# Side-chain replacements in a nanobody against a DUF1493 family protein

The target is a DUF1493 family protein from Burkholderiaceae.

Target sequence: MSNSLLLEEVESFVRKERGVSKSKVITAATTLEDDLGITGIEGEMFMEAFFARFKVDEGDFSSARYFMDEGSGLLLMLVTALSRKRRKALDRIPITVGMLVTAARLGKWDSAKVENGRL

Starting nanobody, numbered sequentially along the chain: EVQLVESGGGLVQPGGSLRLSCAASGFTFGEKYMSWVRQAPGKGLEWIGRINVVGSTKYNPSLQSLVTISRDNSKNTLYLQMNSLRAEDTATYYCARTLLGSGLRALYWGQGTTVTVSS

The predicted pose of the binder on its target:
Amino acid sequence: MSNSLLLEEVESFVRKERGVSKSKVITAATTLEDDLGITGIEGEMFMEAFFARFKVDEGDFSSARYFMDEGSGLLLMLVTALSRKRRKALDRIPITVGMLVTAARLGKWDSAKVENGRL
Amino acid sequence: EVQLVESGGGLVQPGGSLRLSCAASGFTFGEKYMSWVRQAPGKGLEWIGRINVVGSTKYNPSLQSLVTISRDNSKNTLYLQMNSLRAEDTATYYCARTLLGSGLRALYWGQGTTVTVSS
Repeated sequence: MSNSLLLEEVESFVRKERGVSKSKVITAATTLEDDLGITGIEGEMFMEAFFARFKVDEGDFSSARYFMDEGSGLLLMLVTALSRKRRKALDRIPITVGMLVTAARLGKWDSAKVENGRL
Repeated sequence: EVQLVESGGGLVQPGGSLRLSCAASGFTFGEKYMSWVRQAPGKGLEWIGRINVVGSTKYNPSLQSLVTISRDNSKNTLYLQMNSLRAEDTATYYCARTLLGSGLRALYWGQGTTVTVSS
């Protein structure tokens, strides 16, 4: 499947999974957490659904690398209210739609390739 | 309604083998990660392993030589094959619908099936 067709399929999946309005722009640079509010257990559920839809082996995927810890509900609320820059201070990496496309193309989440890949 | 129903437990002699089944309903089984977990009498929960949506497995290293997890998505059934059983493997065995990664975090649990390993 070509990258342009795969991007369209991944975008359609994201819109359907989160109920994203057709008027909201989604690009390869769109992040799951900062732009779409997908993190914590919802992030894990989103990624499970993504891996199933696109038949991707989760490989070395680790939710702690990308999403907020579920046991930090109060801390998560404070971090969200204060600054998105505090996620960088917590040393987590944003997942972008482009990373999803790369994982779908590879058939496996390989963090080194996915995090360095661009469409 | 999500239901997970384990079966196949019983009395087995040391050195014996046993295959447990878990019948799943109320969700799209083939799109979900599934795990086996056990609890020996008077002990905490012990994660056995999980199988992902493409059929890849990961196991608790201490149990890896004893167990094999498989799934039959056409029958909505998860399996646990156990070999070379010892008295310490006496436990209640649970089927669980879990999220990504290894561990004891589950969205849904079965009622369990009891395996007793005794002479």

Every structure and binding outcome here is computed, and none is measured.

## Round 1: Asn52Lys

Asn52, in the binder's CDR2, hydrogen-bonds to Asp57 and Glu58 in a target loop. Consider Asn52Lys. Does it raise, lower, or preserve predicted binding?

Result: It lowers it, and no reliable pose emerges. Although lysine complements the loop's charge, it is probably too long to reproduce the short amide's hydrogen bonds.

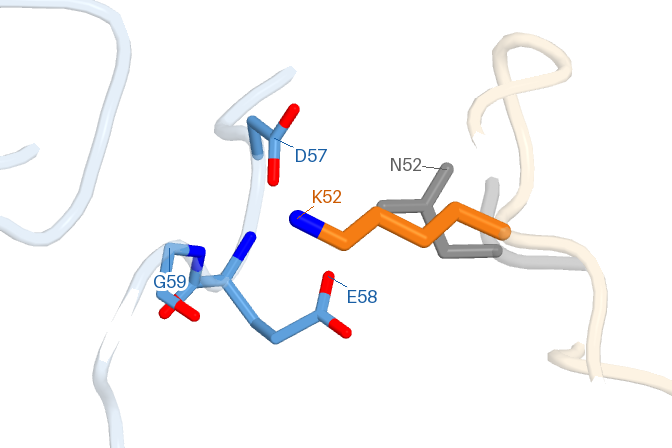
Asn52Lys overlaid on the earlier pose, with the old side chain gray, the new one orange, and target Asp57, Glu58 and Gly59 blue. These views use one predicted model apiece and draw its polar contacts as dashes; the discussion ignores those that don't recur across predictions.

## Round 2: Val53Pro/Ser56Asn

In CDR2, Val53 rests against target Phe51 and Ala52, while Ser56 grazes target Asp57. Does Val53Pro/Ser56Asn impair binding?

Result: Yes, predicted binding is impaired, and the pose is uncertain. Proline may distort CDR2, but neither replacement is tested alone.

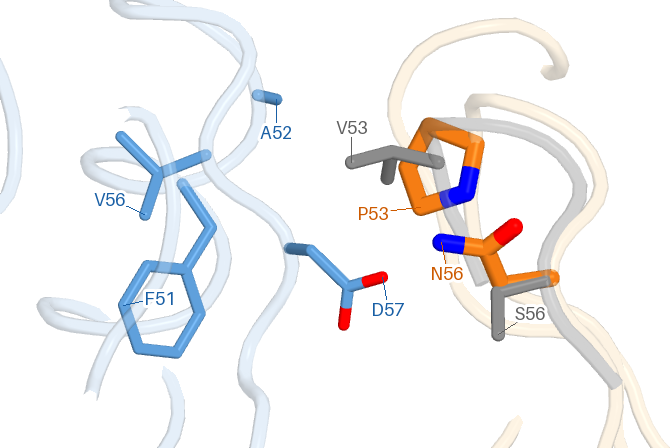
Val53Pro/Ser56Asn overlaid on the earlier pose, beside target Phe51, Ala52 and Asp57.

## Round 3: Tyr33Lys

Tyr33 in CDR1 lies against target Glu48 and Glu58 and hydrogen-bonds to both, reaching Glu48 through its backbone. What is the predicted effect of Tyr33Lys on binding?

Result: Neutral, so the starting design stays. Lys33 forms a salt bridge with target Glu58, while binder Asn52 loses its bond to that residue. The gain plausibly offsets the lost contacts.

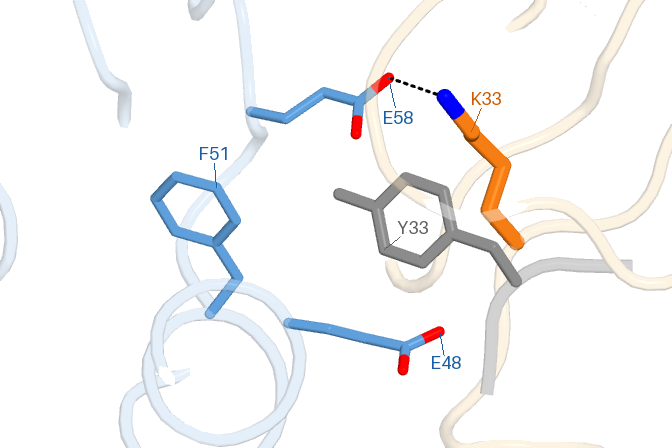
Tyr33Lys with target Glu48, Phe51 and Glu58.

## Round 4: Val53Pro/Arg105Gly

Arg105 in CDR3 forms a salt bridge with Glu44 on a target helix, and binder Val53 touches target Phe51 and Ala52. Is Val53Pro/Arg105Gly predicted to bind more tightly than the best design so far?

Result: No; predicted binding is weaker, with no dependable pose. Glycine cannot make the salt bridge, though proline may share the blame.

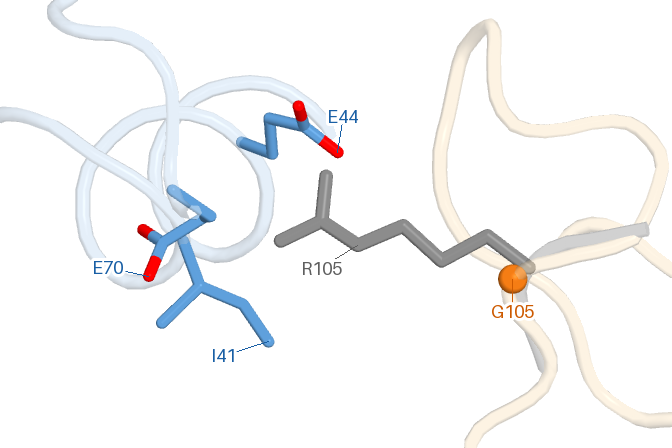
Arg105Gly overlaid on the earlier pose, near target Ile41, Glu44 and Glu70.

## Round 5: Ser56Arg/Thr98Asn

Ser56 in CDR2 and Thr98 in CDR3 only brush target Asp57 and Glu48, respectively. Consider Ser56Arg/Thr98Asn. Does it raise, lower, or preserve predicted binding?

Result: It lowers it. The variant cannot be placed reliably, and the faint original contacts do not explain the loss.

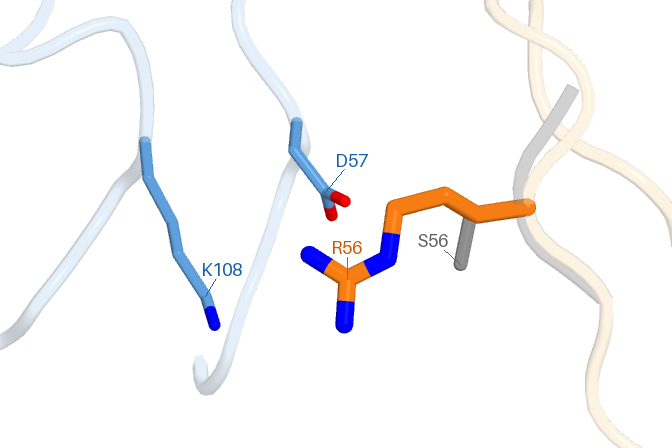
Ser56Arg overlaid on the earlier pose, with target Asp57 and Lys108.

## Round 6: Val53Pro/Arg105Tyr

Binder Val53 meets target Phe51 and Ala52, and binder Arg105 pairs with target Glu44. Does Val53Pro/Arg105Tyr impair binding?

Result: Yes, modelled binding is impaired, and the pose is unresolved. Tyrosine lacks arginine's charge, but every variant containing Val53Pro loses ground, so proline could be the common cause.

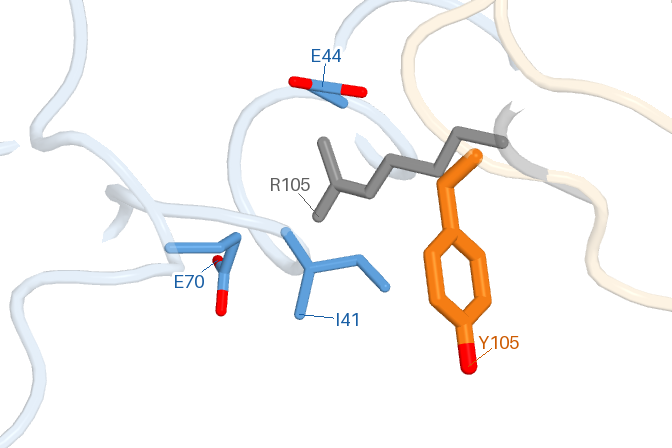
Arg105Tyr overlaid on the earlier pose, near target Ile41, Glu44 and Glu70.

## Round 7: Glu31Arg/Tyr33Leu

In CDR1, Glu31 touches target Ala52, and Tyr33 contacts target Glu48 and Glu58. What is the predicted effect of Glu31Arg/Tyr33Leu on binding?

Result: Positive, and both replacements carry forward. Arg31 still touches Ala52, and Leu33 keeps the packing and backbone bond with Glu48. Target Glu58 loses its hydrogen bonds to binder positions 33 and 52 but gains contact with binder Leu100. Arginine may suit this acidic surface better than glutamate, although neither replacement can be credited separately.

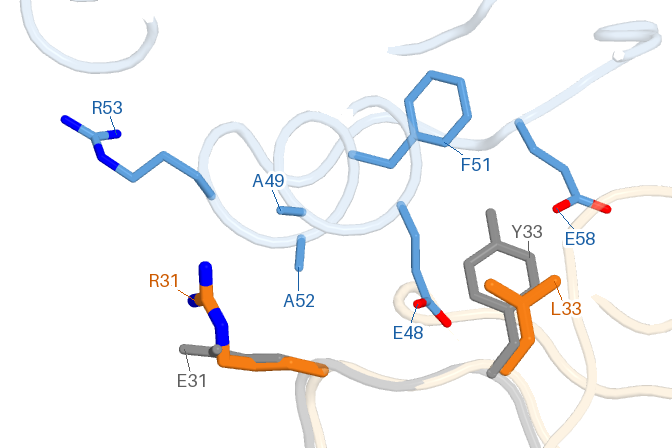
Glu31Arg/Tyr33Leu with target Glu48, Phe51, Ala52 and Glu58.

## Round 8: Leu100Thr

Leu100 in CDR3 nestles among target Glu44, Met47, Glu48, Phe51, Glu58 and Phe61. Is Leu100Thr predicted to bind more tightly than the best design so far?

Result: No; predicted binding is far weaker, without a credible pose. Threonine's hydroxyl is probably a poor match for the nonpolar methionine and phenylalanine side chains.

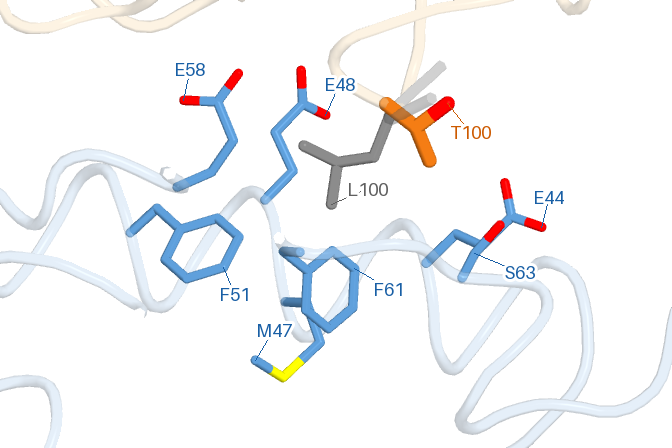
Leu100Thr with target Met47, Phe51, Phe61 and their neighbours.

## Round 9: Leu100Pro

Binder Leu100 occupies the same patch around target Met47, Phe51 and Phe61. Consider Leu100Pro. Does it raise, lower, or preserve predicted binding?

Result: It raises it, and proline is kept. Pro100 contacts target Glu48, Phe51 and Glu58. Binder Asn52 regains its bond to Glu58, binder Leu99 reaches target Met45, and binder Gly101 forms a backbone-to-backbone hydrogen bond with target Ser63. The nonpolar ring may hold CDR3 in a favorable shape.

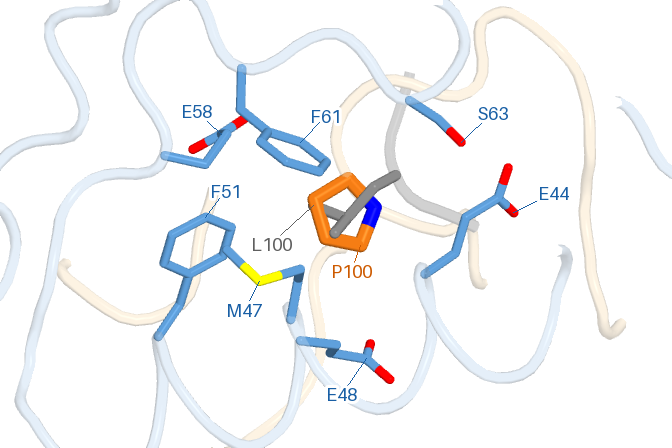
Leu100Pro with target Glu48, Phe51, Glu58 and Ser63.

## Round 10: Leu99Arg

Leu99 in CDR3 leans on the target's helical Ile41, Glu44 and Met45. Does Leu99Arg impair binding?

Result: No; predicted binding is left about the same, and leucine stays. Arg99 forms salt bridges with target Glu44 and Glu48, but binder Arg97 loses its own bridge to Glu48, and binder Val53 leaves target Phe51. The design seems to trade contacts without a net gain.

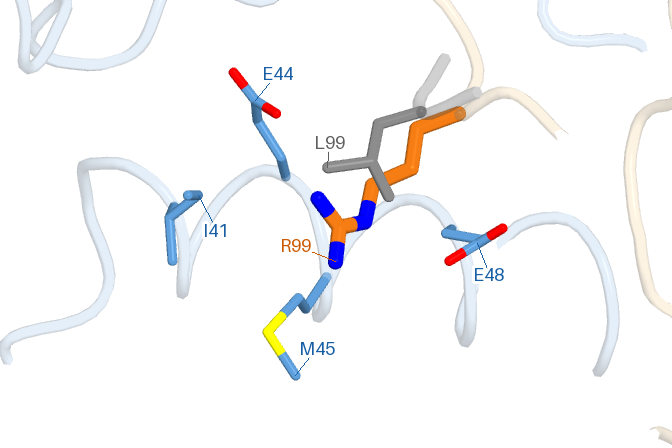
Leu99Arg with target Ile41, Glu44, Met45 and Glu48.

## Round 11: Arg31Glu/Pro100Leu

Binder Arg31 touches target Ala52, and binder Pro100 meets target Glu48, Phe51 and Glu58. What is the predicted effect of Arg31Glu/Pro100Leu on binding?

Result: Negative. Glu31 keeps the Ala52 contact and Leu100 adds target Met47 and Phe61, but binder Leu99 loses target Met45 and binder Gly101 loses its bond to target Ser63. Undoing round 9 could be explanation enough, leaving the role of position 31 open.

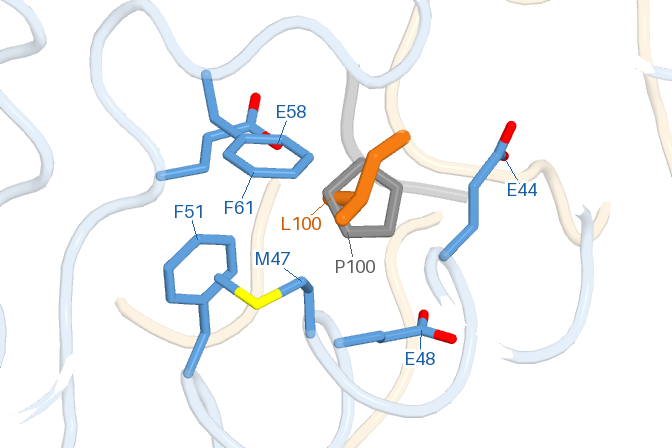
Pro100Leu with target Met47, Glu48, Phe51, Glu58 and Phe61.

## Round 12: Leu33Trp

In the best design so far, Leu33 of CDR1 only skims target Glu48 and Glu58. Is Leu33Trp predicted to bind more tightly?

Result: No; computed binding is far weaker, and no trustworthy pose results. Tryptophan's double ring may be too bulky for the space between the target's helix and loop.

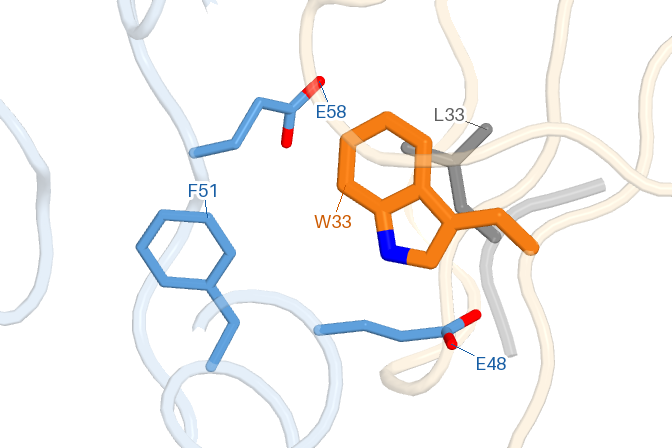
Leu33Trp with target Glu48, Phe51 and Glu58.

## Round 13: Leu33Phe

Binder Leu33 again starts in light contact with target Glu48 and Glu58. Consider Leu33Phe. Does it raise, lower, or preserve predicted binding?

Result: It raises it, and phenylalanine carries forward. Phe33 fits against target Glu48, Phe51 and Glu58, with a backbone hydrogen bond to Glu48. Binder Pro100 loses contact with Glu58, and binder Gly101 loses its bond to target Ser63. A single nonpolar ring appears to fill the space well enough to outweigh both losses.

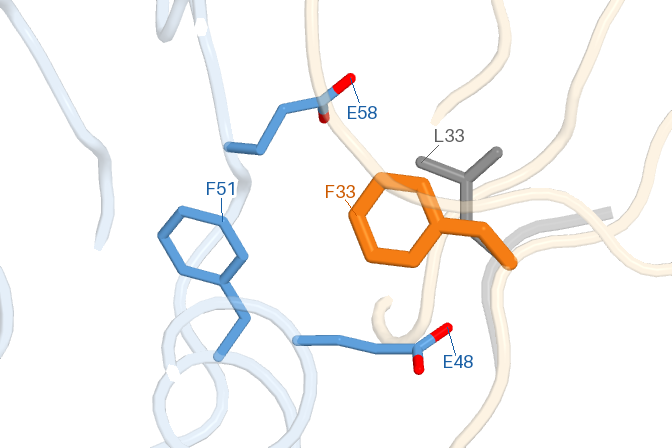
Leu33Phe with target Glu48, Phe51 and Glu58.

## Round 14: Pro100Leu

Binder Pro100 now rests on target Glu48, Phe51 and Phe61. Does Pro100Leu impair binding in this setting?

Result: Yes, predicted binding is impaired. Leu100 touches target Glu44, Met47, Phe51 and Phe61, while binder Arg105 loses contact with target Ile41. Proline is favored even without the bond to target Ser63, which suggests that loop shape matters more than that bond.

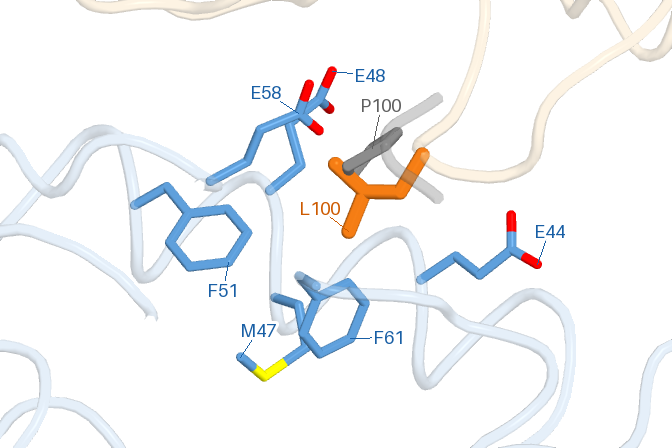
Pro100Leu with target Glu44, Met47, Phe51 and Phe61.

## Round 15: Lys32His/Gly101Leu

Lys32 in CDR1 grazes target Glu48, and Gly101 in CDR3 lightly meets target Phe61, Ser62 and Ser63. What is the predicted effect of Lys32His/Gly101Leu on binding?

Result: Negative, strongly so, with no reliable pose. Leucine may crowd the target or strain CDR3, and histidine largely removes a positive charge near an acidic surface. Their effects cannot be separated.

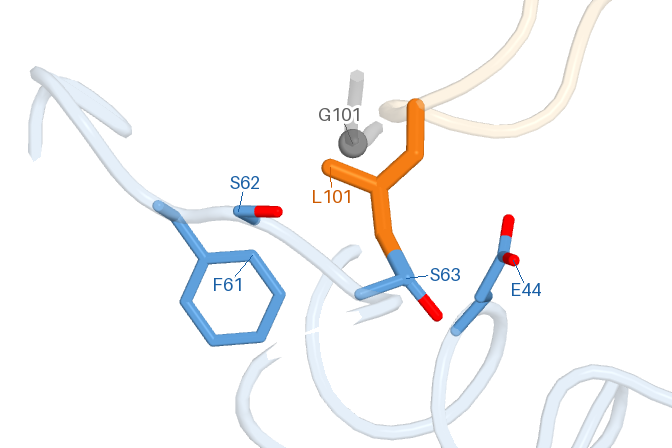
Gly101Leu with target Glu44, Phe61, Ser62 and Ser63.

## Round 16: Phe33Ser

Binder Phe33 lies against target Glu48, Phe51 and Glu58, its backbone bonded to Glu48. Is Phe33Ser predicted to bind more tightly than the best design so far?

Result: No; predicted binding is weaker. Ser33 keeps only the backbone bond, which implies that the ring's packing matters.

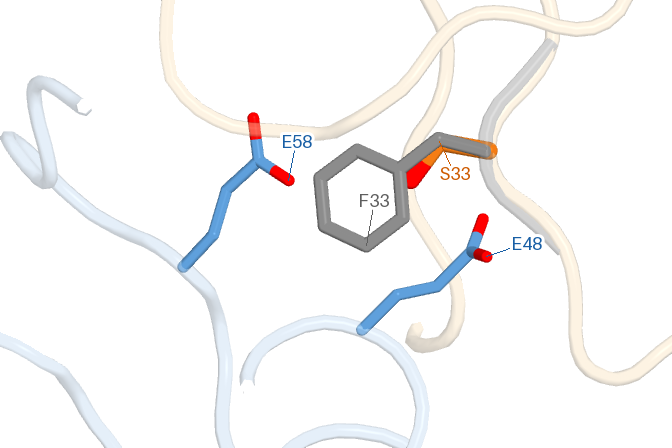
Phe33Ser with target Glu48 and Glu58, the old binder overlaid on the new pose.

## The final design and what the target favors

The best design overall comes from round 13 and carries Glu31Arg/Tyr33Phe/Leu100Pro. It is predicted to bind far better than the start, with moderate confidence in the modelled interface.

Final sequence: EVQLVESGGGLVQPGGSLRLSCAASGFTFGRKFMSWVRQAPGKGLEWIGRINVVGSTKYNPSLQSLVTISRDNSKNTLYLQMNSLRAEDTATYYCARTLPGSGLRALYWGQGTTVTVSS

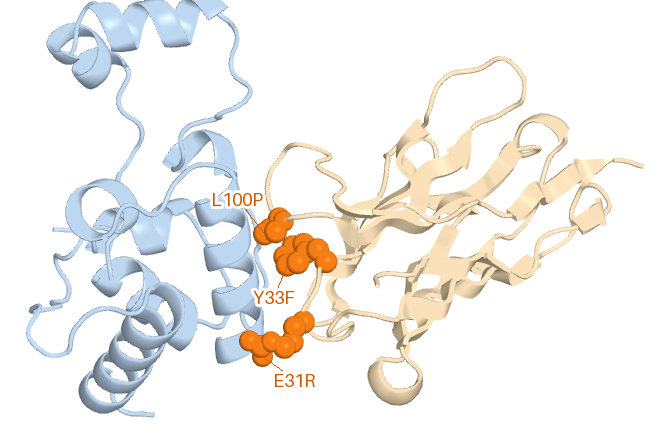
The final complex, with the target pale blue, the binder pale orange, and the side chains that differ from the start as orange spheres.

The predictions favor nonpolar binder side chains around target Phe51, with phenylalanine at 33, proline at 100 and valine retained at 53. Polar binder residues meet the surrounding acids: Arg97 pairs with target Glu48, Arg105 with target Glu44, and Arg50 and Lys58 with target Glu58, while Asn52 bonds to target Asp57 and Glu58. Of these polar residues, only Asn52 is tested alone. Binder Arg31 belongs to a favorable pair, but extra positive charge at 33 or 99 brings no predicted gain.

In the binder, the predictions disfavor tryptophan or serine at 33, lysine at 52, and threonine or, less severely, leucine at 100. They also disfavor Ser56Arg/Thr98Asn, Lys32His/Gly101Leu and every tested pair containing Val53Pro, although the blame within those pairs remains unsettled.